Edits to an Antibody Fv Against Ribosome-Binding Factor A

The target is ribosome-binding factor A from a Flavobacteriales bacterium, a protein that helps the small ribosomal subunit mature. The binder is an antibody Fv, one heavy and one light variable domain. Every structure and every effect on binding described here is a plausible estimate from a prediction model; nothing has been measured.

Target sequence: MSSVRQNKVARLLLKELSIIFQQNGLDWFPNTMVSVTVVRVAPDFSFAKVYLSVFGDIEPKECIKAANLQAKMIRGILGGQIKSQLRITPEIAFYLDDSLDYAEALDEAFKTL
Starting binder, heavy then light chain: VH: QVQLLESGAELARPGASVKLSCKASGYDFVVYYMQWVRQRPGQGLEWIGAIGTSSGNTRYSQKFKGKATLTADTSSSTASMQLSSLASEDSAVYYCAREGVYEAYWGQGTSVTVSS VL: DIQMTQSPSSLSASLGGKVTITCKANQDISNRLAWYQHKPGKGPRLLIYYAKKLESGISSRFSGSGSGRDYSFSISNLEPEDAATYYCLQYRSLPPTFGGGTKLEIK

Computed backbone of the complex, before any changes:
Amino acid sequence: MSSVRQNKVARLLLKELSIIFQQNGLDWFPNTMVSVTVVRVAPDFSFAKVYLSVFGDIEPKECIKAANLQAKMIRGILGGQIKSQLRITPEIAFYLDDSLDYAEALDEAFKTL
Amino acid sequence: QVQLLESGAELARPGASVKLSCKASGYDFVVYYMQWVRQRPGQGLEWIGAIGTSSGNTRYSQKFKGKATLTADTSSSTASMQLSSLASEDSAVYYCAREGVYEAYWGQGTSVTVSS
Amino acid sequence: DIQMTQSPSSLSASLGGKVTITCKANQDISNRLAWYQHKPGKGPRLLIYYAKKLESGISSRFSGSGSGRDYSFSISNLEPEDAATYYCLQYRSLPPTFGGGTKLEIK
């Protein structure tokens, strides 16, 4: 089970990343809607897994690959948006919100609690 | 509790316009897209389009380009759809839905009746 | 647009029975398929997503299967509240498109 602080940071990242993808998604992913669905933050806040829903012409796996190639740039934008709230921006990686991957992540988290 | 509350029934003449609203509560409005779907009498469901509630960026089904205009107002947590140049085939129940596929939150539907 | 062919358009079944509904896409949709229950006067209710995953709070009497272009949806141990119209939805490509619906009556 995540701590209260982990949950608060995850909600902040979800909101700010959602805004980033809403603002830039048309340029980054032509004819495709990409939205952030879940954010999981490591206990030490060094890393965040960002789950994306992909809806459109571009293959979902290609969208994830493209997002990860741009992860450093996206983290830079995110850092600018949250600098008043977090001293250090977590590293980020993007994953497909495939129901299989999501279900496995939930099961694994519950087993370690 | 997540709730999407749609505006009341509309009666319009051919050629007119109507604006339907969908007021969201129970969640952070700017995080999710808002989608619109319709059902004509005796017909199945048709996707109209979606709007990024913080960005205002829209996507439309080709059938509804020029017919539907989606907007969102973050200060009131309200998504709206304007339907223009109404014709009898636009008589339908119109639903808003928050990303519909992974989150199962839908409005109750707004009936639009176009009669000459 | 991806076309979804849903069958049958209607069916009638007895309490405690089982029904199966199919949807066929005109191209591969890679399991980006949802199943909805729709009752008059209410918004549609999500039952199944990603072809096989049960939405939170939905009875395990509902199930989905299939891959590629061919998908099936089943309701076991039918109850009176299962009387509704059921729709598949593909969300692989924009615009998302629904099947034509299946009206289920319980006799």
């Amino acid at each position: 089970m995540s701590s209260v602080r982990q949950n608060k940071v995850a909600r902040l990242l979800l909101k700010e990343l959602s805004i980033i993808f809403q603002q830039n998604g048309l340029d980054w992913f032509p004819n495709t809607m990409v939205s952030v669905t879940v954010v999981r933050v490591a206990p030490d806040f060094s890393f965040a897994k960002v789950y994306l829903s992909v809806f459109g012409d571009i293959e979902p796996k290609e969208c994830i690959k493209a997002a990860n190639l741009q992860a450093k740039m996206i983290r830079g934008i995110l850092g600018g948006q949250i600098k008043s709230q977090l001293r250090i921006t977590p590293e980020i990686a993007f994953y497909l919100d495939d129901s299989l991957d999501y279900a496995e992540a939930l099961d694994e988290a519950f087993k370690t609690l | 509790q997540v709730q999407l509350l749609e505006s009341g029934a509309e009666l319009a003449r051919p050629g007119a316009s109507v604006k339907l609203s969908c007021k969201a509560s129970g969640y952070d409005f700017v995080v999710y897209y808002m989608q619109w779907v319709r059902q004509r009498p005796g017909q199945g469901l048709e996707w109209i389009g979606a709007i990024g509630t913080s960005s205002g960026n829209t996507r439309y089904s080709q059938k509804f380009k020029g017919k539907a205009t989606l907007t969102a107002d973050t200060s009131s947590s309200t998504a709206s759809m304007q339907l223009s140049s109404l014709a009898s085939e636009d008589s339908a129940v119109y639903y808003c839905a928050r990303e519909g596929v992974y989150e199962a939150y839908w409005g109750q539907g707004t009936s639009v009746t176009v009669s000459s | 647009d991806i076309q979804m062919t849903q069958s049958p358009s209607s069916l009638s079944a007895s309490l405690g029975g089982k029904v199966t509904i199919t949807c066929k896409a005109n191209q591969d949709i890679s399991n980006r398929l949802a199943w909805y229950q729709h009752k008059p006067g209410k918004g549609p209710r999500l039952l199944i997503y990603y072809a096989k995953k049960l939405e939170s709070g939905i009875s395990s009497r509902f199930s989905g299967s299939g891959s590629g272009r061919d998908y099936s949806f089943s309701i076991s141990n039918l109850e009176p509240e299962d009387a509704a119209t059921y729709y598949c939805l593909q969300y692989r490509s924009l615009p998302p498109t629904f099947g034509g619906g299946t009206k289920l009556e319980i006799k």

Residues are numbered sequentially along each chain, not by an antibody scheme. The target's site combines a helix (Leu14 to Leu26), a strand (Thr32 to Val38), the stretch from Ser53 to Pro60, and a turn around Asp97 to Leu100. In the starting model, heavy CDR-H1 and CDR-H2 cover the helix, where heavy Thr53, Ser54 and Ser55 hydrogen-bond to target Gln22 and heavy Tyr33 packs against target Gln22 and Met33. Light CDR-L3 covers target Phe55 and its neighbors, and light CDR-L2 lies near target Asp98 to Leu100. The site is therefore mixed: oily at Met33 and Phe55, polar at Gln22, acidic at Glu59, Asp97 and Asp98.

1. The first step makes two edits in CDR-L3, light Tyr91 to Glu and light Arg92 to Ile. Their predicted effect on binding the target is unfavorable, and neither is kept. Light Tyr91 packs on target Phe55, and Glu91 still does, but with a charged side chain. Light Arg92 hydrogen-bonds to the backbone of target Gly56 and forms a salt bridge with target Glu59; Ile92 has only slight contact with Phe55 and Gly56. A likely reason is that acid suits an aromatic surface poorly and isoleucine cannot pair with Glu59, though the two edits cannot be separated.

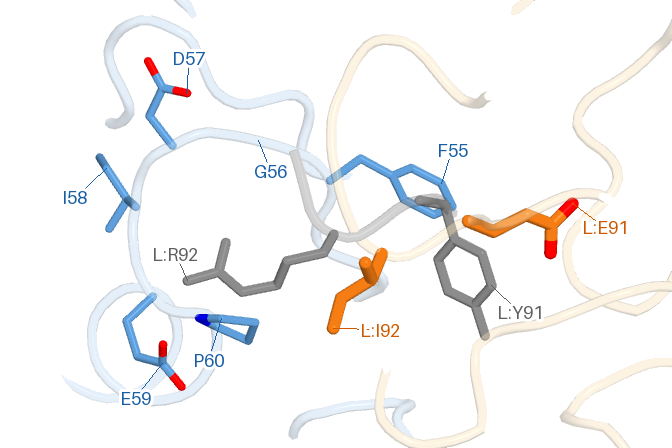
Light Tyr91 to Glu and light Arg92 to Ile beside target Phe55, Gly56 and Glu59, with the old side chains gray, the new ones orange and the target blue. Dashes in these pictures mark polar contacts in a single prediction; the text goes by what most predictions agree on, which may be fewer bonds.

2. The next edit is heavy Asn57 to Tyr, in CDR-H2. With it installed, the model expects an equivalent binder, and the best design so far remains the starting one. Asn57 hydrogen-bonds to the backbone of target Gln22 and packs on target Leu26. Tyr57 gives up that hydrogen bond but packs on both Gln23 and Leu26. The larger aromatic surface probably makes up for the lost polar contact.

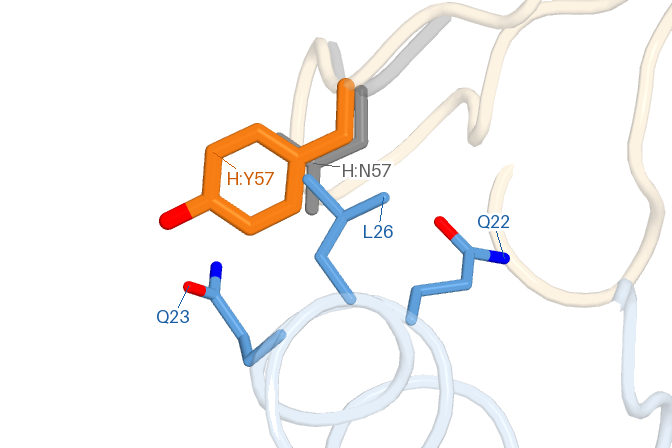
Heavy Asn57 to Tyr beside target Gln22, Gln23 and Leu26.

3. This step pairs heavy Gly100 to Ile, in CDR-H3, with light Tyr91 to Phe, in CDR-L3. The predicted affinity goes up, and both edits are carried forward. Light Phe91 keeps the packing on target Phe55 and drops only the hydroxyl. Heavy Ile100, like the glycine before it, makes no lasting contact with the target in this model, and a few contacts elsewhere in the heavy chain disappear. The contacts do not explain the gain, and the step cannot say which edit brings it.

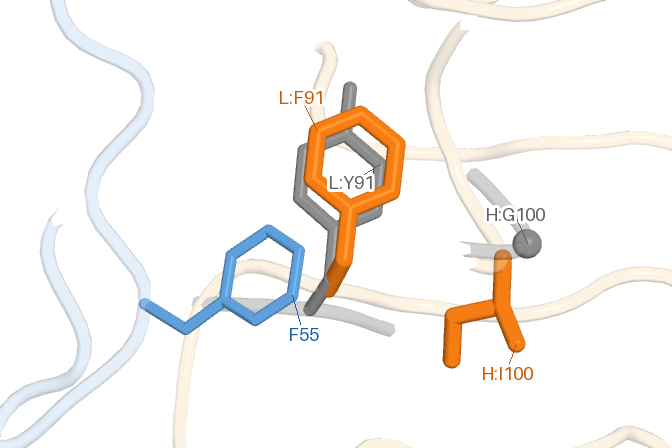
Heavy Gly100 to Ile and light Tyr91 to Phe beside target Phe55.

4. Two edits at positions numbered 50 follow: heavy Ala50 to Leu, in CDR-H2, and light Tyr50 to Asp, in CDR-L2. Following them, the binder is predicted to bind the target more weakly, and both are dropped. Heavy Leu50 packs on target Met33 just as Ala50 does. Light Tyr50 packs on target Asp97 and Asp98 and hydrogen-bonds to the backbone of Asp97, whereas light Asp50 has only marginal contact with Asp98. Placing an acid beside two acids probably invites repulsion, but the part played by heavy Leu50 stays unknown.

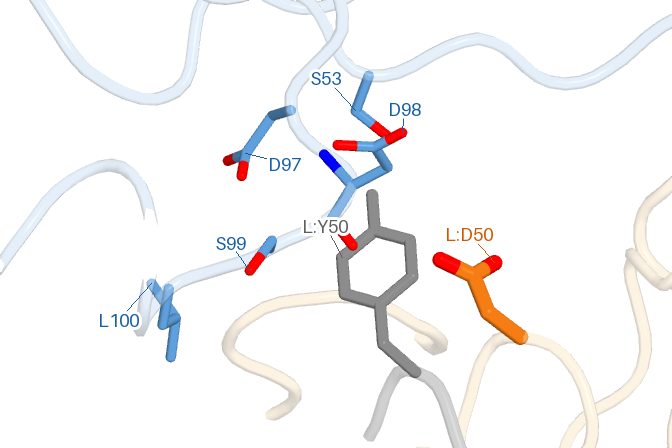
Light Tyr50 to Asp beside target Asp97, Asp98 and Leu100.

5. Heavy Tyr33 to Ala, in CDR-H1, is tried alone. Its predicted effect on binding the target is unfavorable, so Tyr33 stays. The tyrosine packs on target Gln22 and Met33, where the helix and the strand meet the heavy chain. Alanine makes no steady contact with either, and the side-chain hydrogen bond from heavy Ser54 to Gln22 is lost as well. The likely cause is the loss of a large aromatic surface that nothing else replaces.

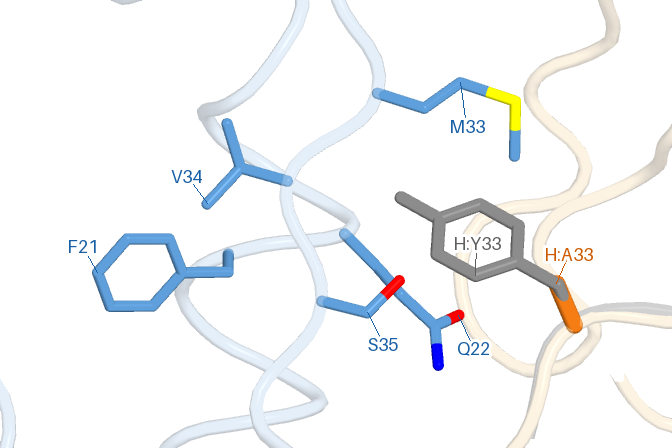
Heavy Tyr33 to Ala beside target Gln22 and Met33.

6. The edit here is light Tyr50 to Trp, in CDR-L2. With Trp50 installed, the design is predicted to prove an equivalent binder, and the tyrosine is retained. Tyr50 packs on target Asp97 and Asp98 and hydrogen-bonds to the backbone of Asp97; Trp50 packs on Asp98 alone. One large aromatic replaces another without adding charge, which may be why the lost hydrogen bond costs little.

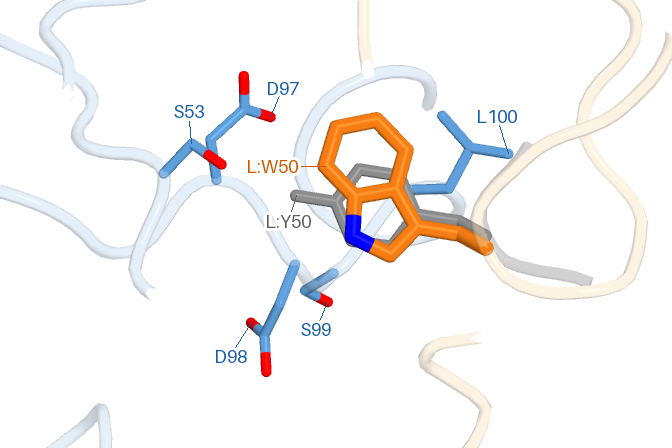
Light Tyr50 to Trp beside target Asp97, Asp98 and Ser99.

7. Light Arg32 to Ser, in CDR-L1, removes a long basic side chain. The predicted affinity stays flat, and the edit is not adopted. Arg32 packs on target Asp98, while Ser32 only grazes target Pro60. Other contacts rearrange: light Arg92 loses its salt bridge with target Glu59, but heavy Trp47 now packs on target Phe55 and heavy Glu99 hydrogen-bonds to target Ser35. These gains plausibly offset the losses.

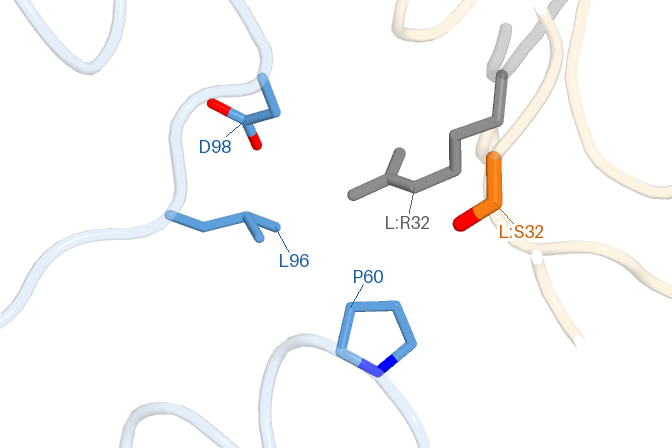
Light Arg32 to Ser beside target Pro60, Leu96 and Asp98.

8. Heavy Gly52 to Leu changes a CDR-H2 residue next to the loop that holds target Gln22. Following this edit, the binder is expected to bind the target much more weakly, and the glycine is kept. Gly52 itself has only a passing contact with Gln22. The model cannot place Leu52 with any confidence, so no new contacts can be described. A bulky, oily side chain probably does not fit where glycine leaves the space open.

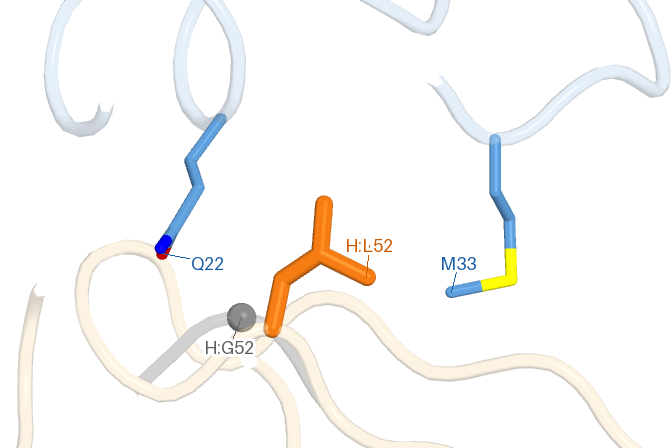
Heavy Gly52 to Leu beside target Gln22 and Met33.

9. Heavy Glu99 to Leu, in CDR-H3, exchanges an acid for an oily side chain. Its predicted effect on binding the target is favorable, and Leu99 joins the best design so far. Glu99 has only slight contact with target Ser35, and Leu99 has only slight contact with target Phe55. Heavy Val31 now packs on target Leu14 and Ser18, while the salt bridge between heavy Asp28 and target Lys15 is lost. The improvement may come from removing a charge near the nonpolar Phe55, though the direct contacts are too thin to prove it.

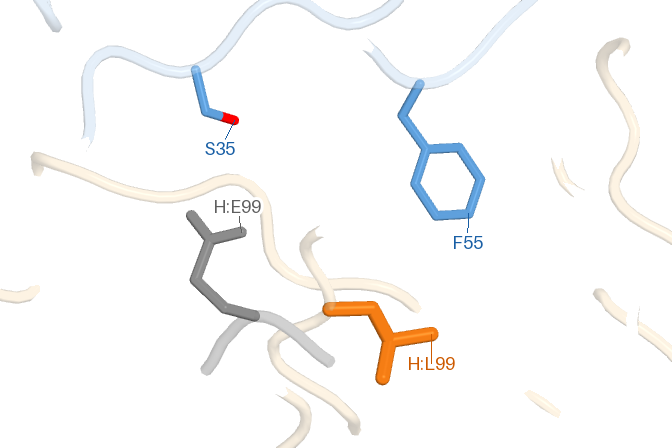
Heavy Glu99 to Leu beside target Ser35 and Phe55.

10. Next comes heavy Thr53 to Ile, in CDR-H2. With Ile53 installed, the design is predicted to prove an inferior binder, and the threonine remains. The backbone hydrogen bond from position 53 to target Gln22 is present in both models, so that contact does not explain the drop. What changes is the side chain, from partly polar to wholly oily, and this probably suits the polar Gln22 less well.

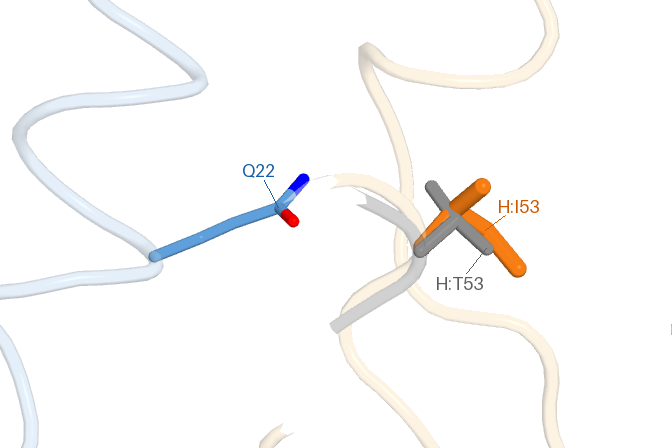
Heavy Thr53 to Ile beside target Gln22.

11. Light Ser56 to Met lengthens a side chain at the end of CDR-L2. The predicted affinity is unchanged, and Ser56 is kept. Neither residue holds a steady contact with the target, and no other contact shifts. The position probably lies too far out to matter, even with a longer side chain.

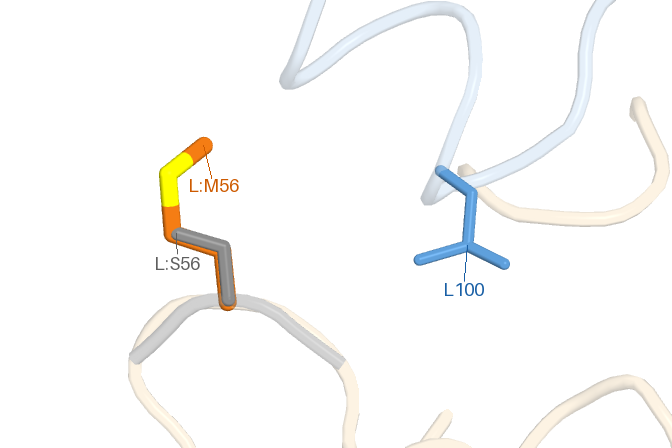
Light Ser56 to Met, with target Leu100.

12. The edit is heavy Tyr102 to Ile, in CDR-H3. Following it, the binder is predicted to bind the target as strongly as before, and the best design so far is unchanged. Heavy Tyr102 hydrogen-bonds to target Asp97 and packs on Asp97 and Leu100. Heavy Ile102 loses the hydrogen bond but packs on target Thr37, Asp97 and the target's own Tyr102. Its new nonpolar packing likely compensates.

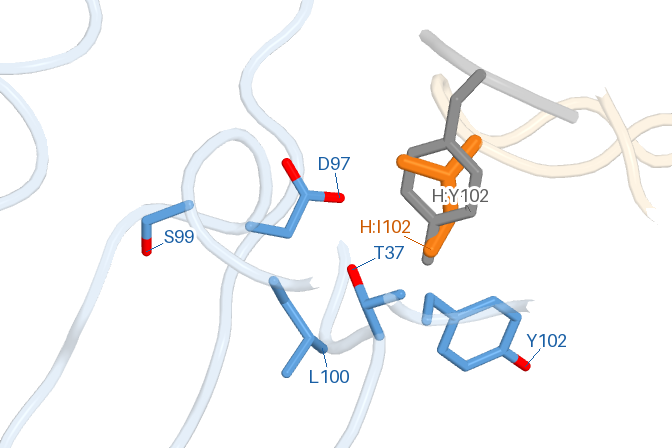
Heavy Tyr102 to Ile beside target Thr37, Asp97 and Tyr102.

13. Two CDR-H1 edits are made together, heavy Val31 to Leu and heavy Tyr33 to Met. Their predicted effect on binding the target is strongly unfavorable, and both are discarded. Val31 packs on target Leu14 and Ser18; Leu31 packs on Leu14 and Lys15. Tyr33 packs on target Gln22 and Met33; Met33 of the heavy chain packs on target Leu26 and Met33, leaving Gln22. Losing the aromatic ring probably contributes, as alanine at position 33 also does badly, but the share due to Leu31 is not isolated.

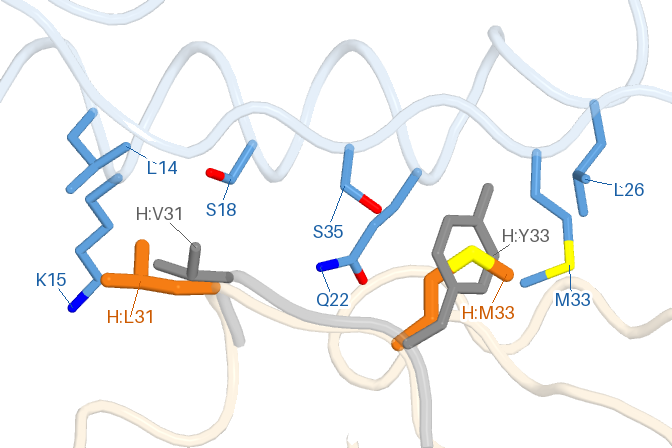
Heavy Val31 to Leu and heavy Tyr33 to Met beside target Leu14, Gln22 and Met33.

14. Heavy Val31 to Thr now changes position 31 alone. With Thr31 installed, the model expects an equivalent binder, and valine stays. Both side chains pack on target Leu14 and Ser18. Threonine is close to valine in size, which probably lets it keep the same contacts despite its added polarity.

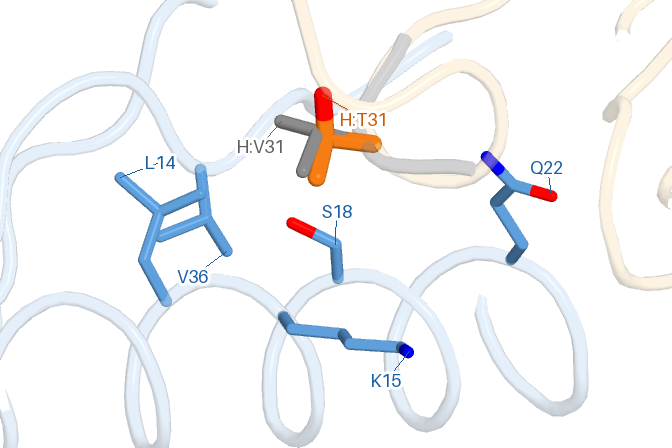
Heavy Val31 to Thr beside target Leu14, Lys15 and Ser18.

15. Light Pro96 to Leu alters the end of CDR-L3. The predicted affinity goes up, and Leu96 is carried forward. Proline and leucine both pack on target Phe55, but with Leu96 in place heavy Leu99 packs on Phe55 too. A larger oily side chain probably suits this aromatic residue, giving it nonpolar contacts from both chains.

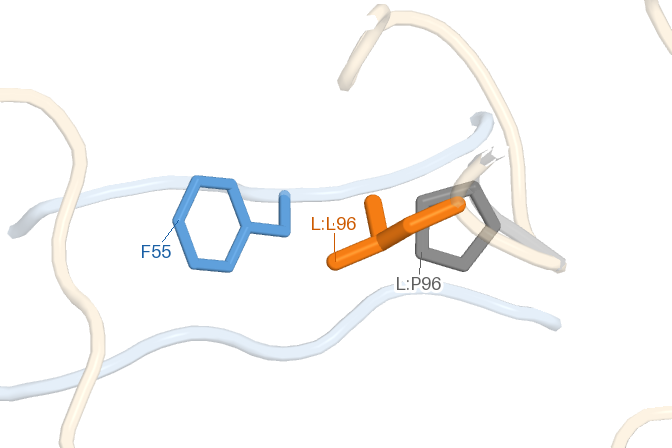
Light Pro96 to Leu beside target Phe55.

16. Heavy Tyr102 to Pro returns to CDR-H3. Following this edit, the binder is predicted to bind the target more weakly, and tyrosine is kept. Tyr102 hydrogen-bonds to target Asp97 and packs on Asp97, Ser99 and Leu100. Pro102 holds no steady contact with the target, and the packing of heavy Leu99 on Phe55 is lost too. Since isoleucine is tolerated here, the missing side-chain packing is a likelier cause than the missing hydrogen bond alone.

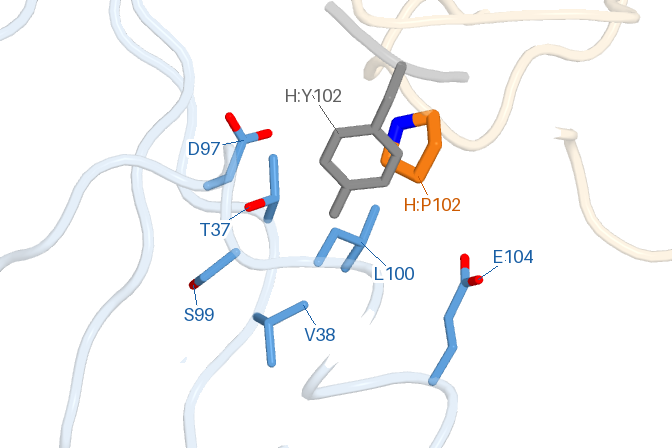
Heavy Tyr102 to Pro beside target Asp97, Ser99 and Leu100.

17. Heavy Gly52 to Ser places a small polar side chain in CDR-H2. Its predicted effect on binding the target is unfavorable, and Gly52 stays. Ser52 gains a hydrogen bond to target Gln22 and packs on it, contacts the glycine lacks. Heavy Ser55, however, loses both its hydrogen bonds and its packing on the same residue. The new side chain probably displaces more than it adds.

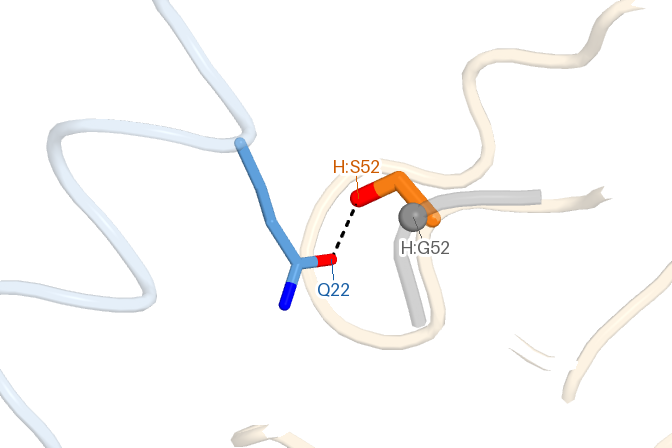
Heavy Gly52 to Ser beside target Gln22.

The best design overall carries four edits: heavy Glu99 to Leu, heavy Gly100 to Ile, light Tyr91 to Phe and light Pro96 to Leu. It is predicted to bind far better than the starting design.

Final binder, heavy then light chain: VH: QVQLLESGAELARPGASVKLSCKASGYDFVVYYMQWVRQRPGQGLEWIGAIGTSSGNTRYSQKFKGKATLTADTSSSTASMQLSSLASEDSAVYYCARLIVYEAYWGQGTSVTVSS VL: DIQMTQSPSSLSASLGGKVTITCKANQDISNRLAWYQHKPGKGPRLLIYYAKKLESGISSRFSGSGSGRDYSFSISNLEPEDAATYYCLQFRSLPLTFGGGTKLEIK

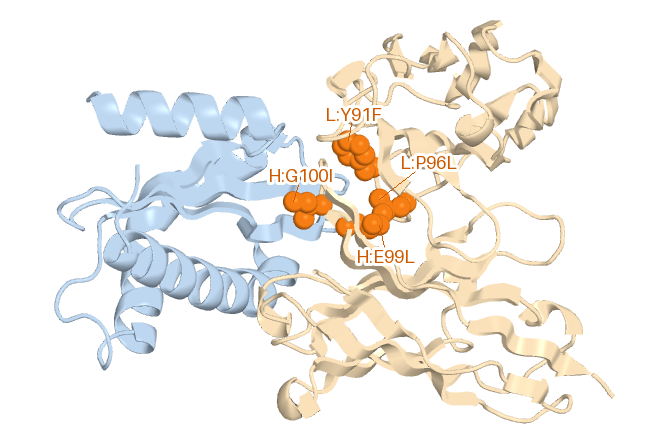
The whole final complex, with the target pale blue, the binder pale orange and the side chains that differ from the start shown as orange spheres.

What this target wants, as far as the predictions go, is a different chemistry in each part of the site. Around Phe55 they favor nonpolar side chains: leucine at light 96 and heavy 99, and an aromatic at light 91. Phenylalanine at light 91 arrives together with isoleucine at heavy 100, so their shares remain open; in the final model that isoleucine packs on target Thr37 and Ser53. Glutamate at light 91 is best avoided, although it was tried only alongside the loss of Arg92.

Around Gln22, the predictions favor heavy Thr53, Ser54 and Ser55 with a bare glycine at heavy 52, since both leucine and serine there are unfavorable. Heavy 33 needs a large aromatic that reaches Gln22 and Met33; alanine falls short, and so does methionine, though the latter was tested only with a second edit. Heavy 31 accepts valine or threonine.

Near Asp97 and Asp98, light 50 does well with tyrosine or tryptophan, and an acid there looks risky. Heavy 102 needs a side chain that packs on Asp97, as tyrosine and isoleucine do and proline does not. Heavy 57, light 32 and light 56 tolerate the single changes tried, so they offer little leverage on predicted affinity.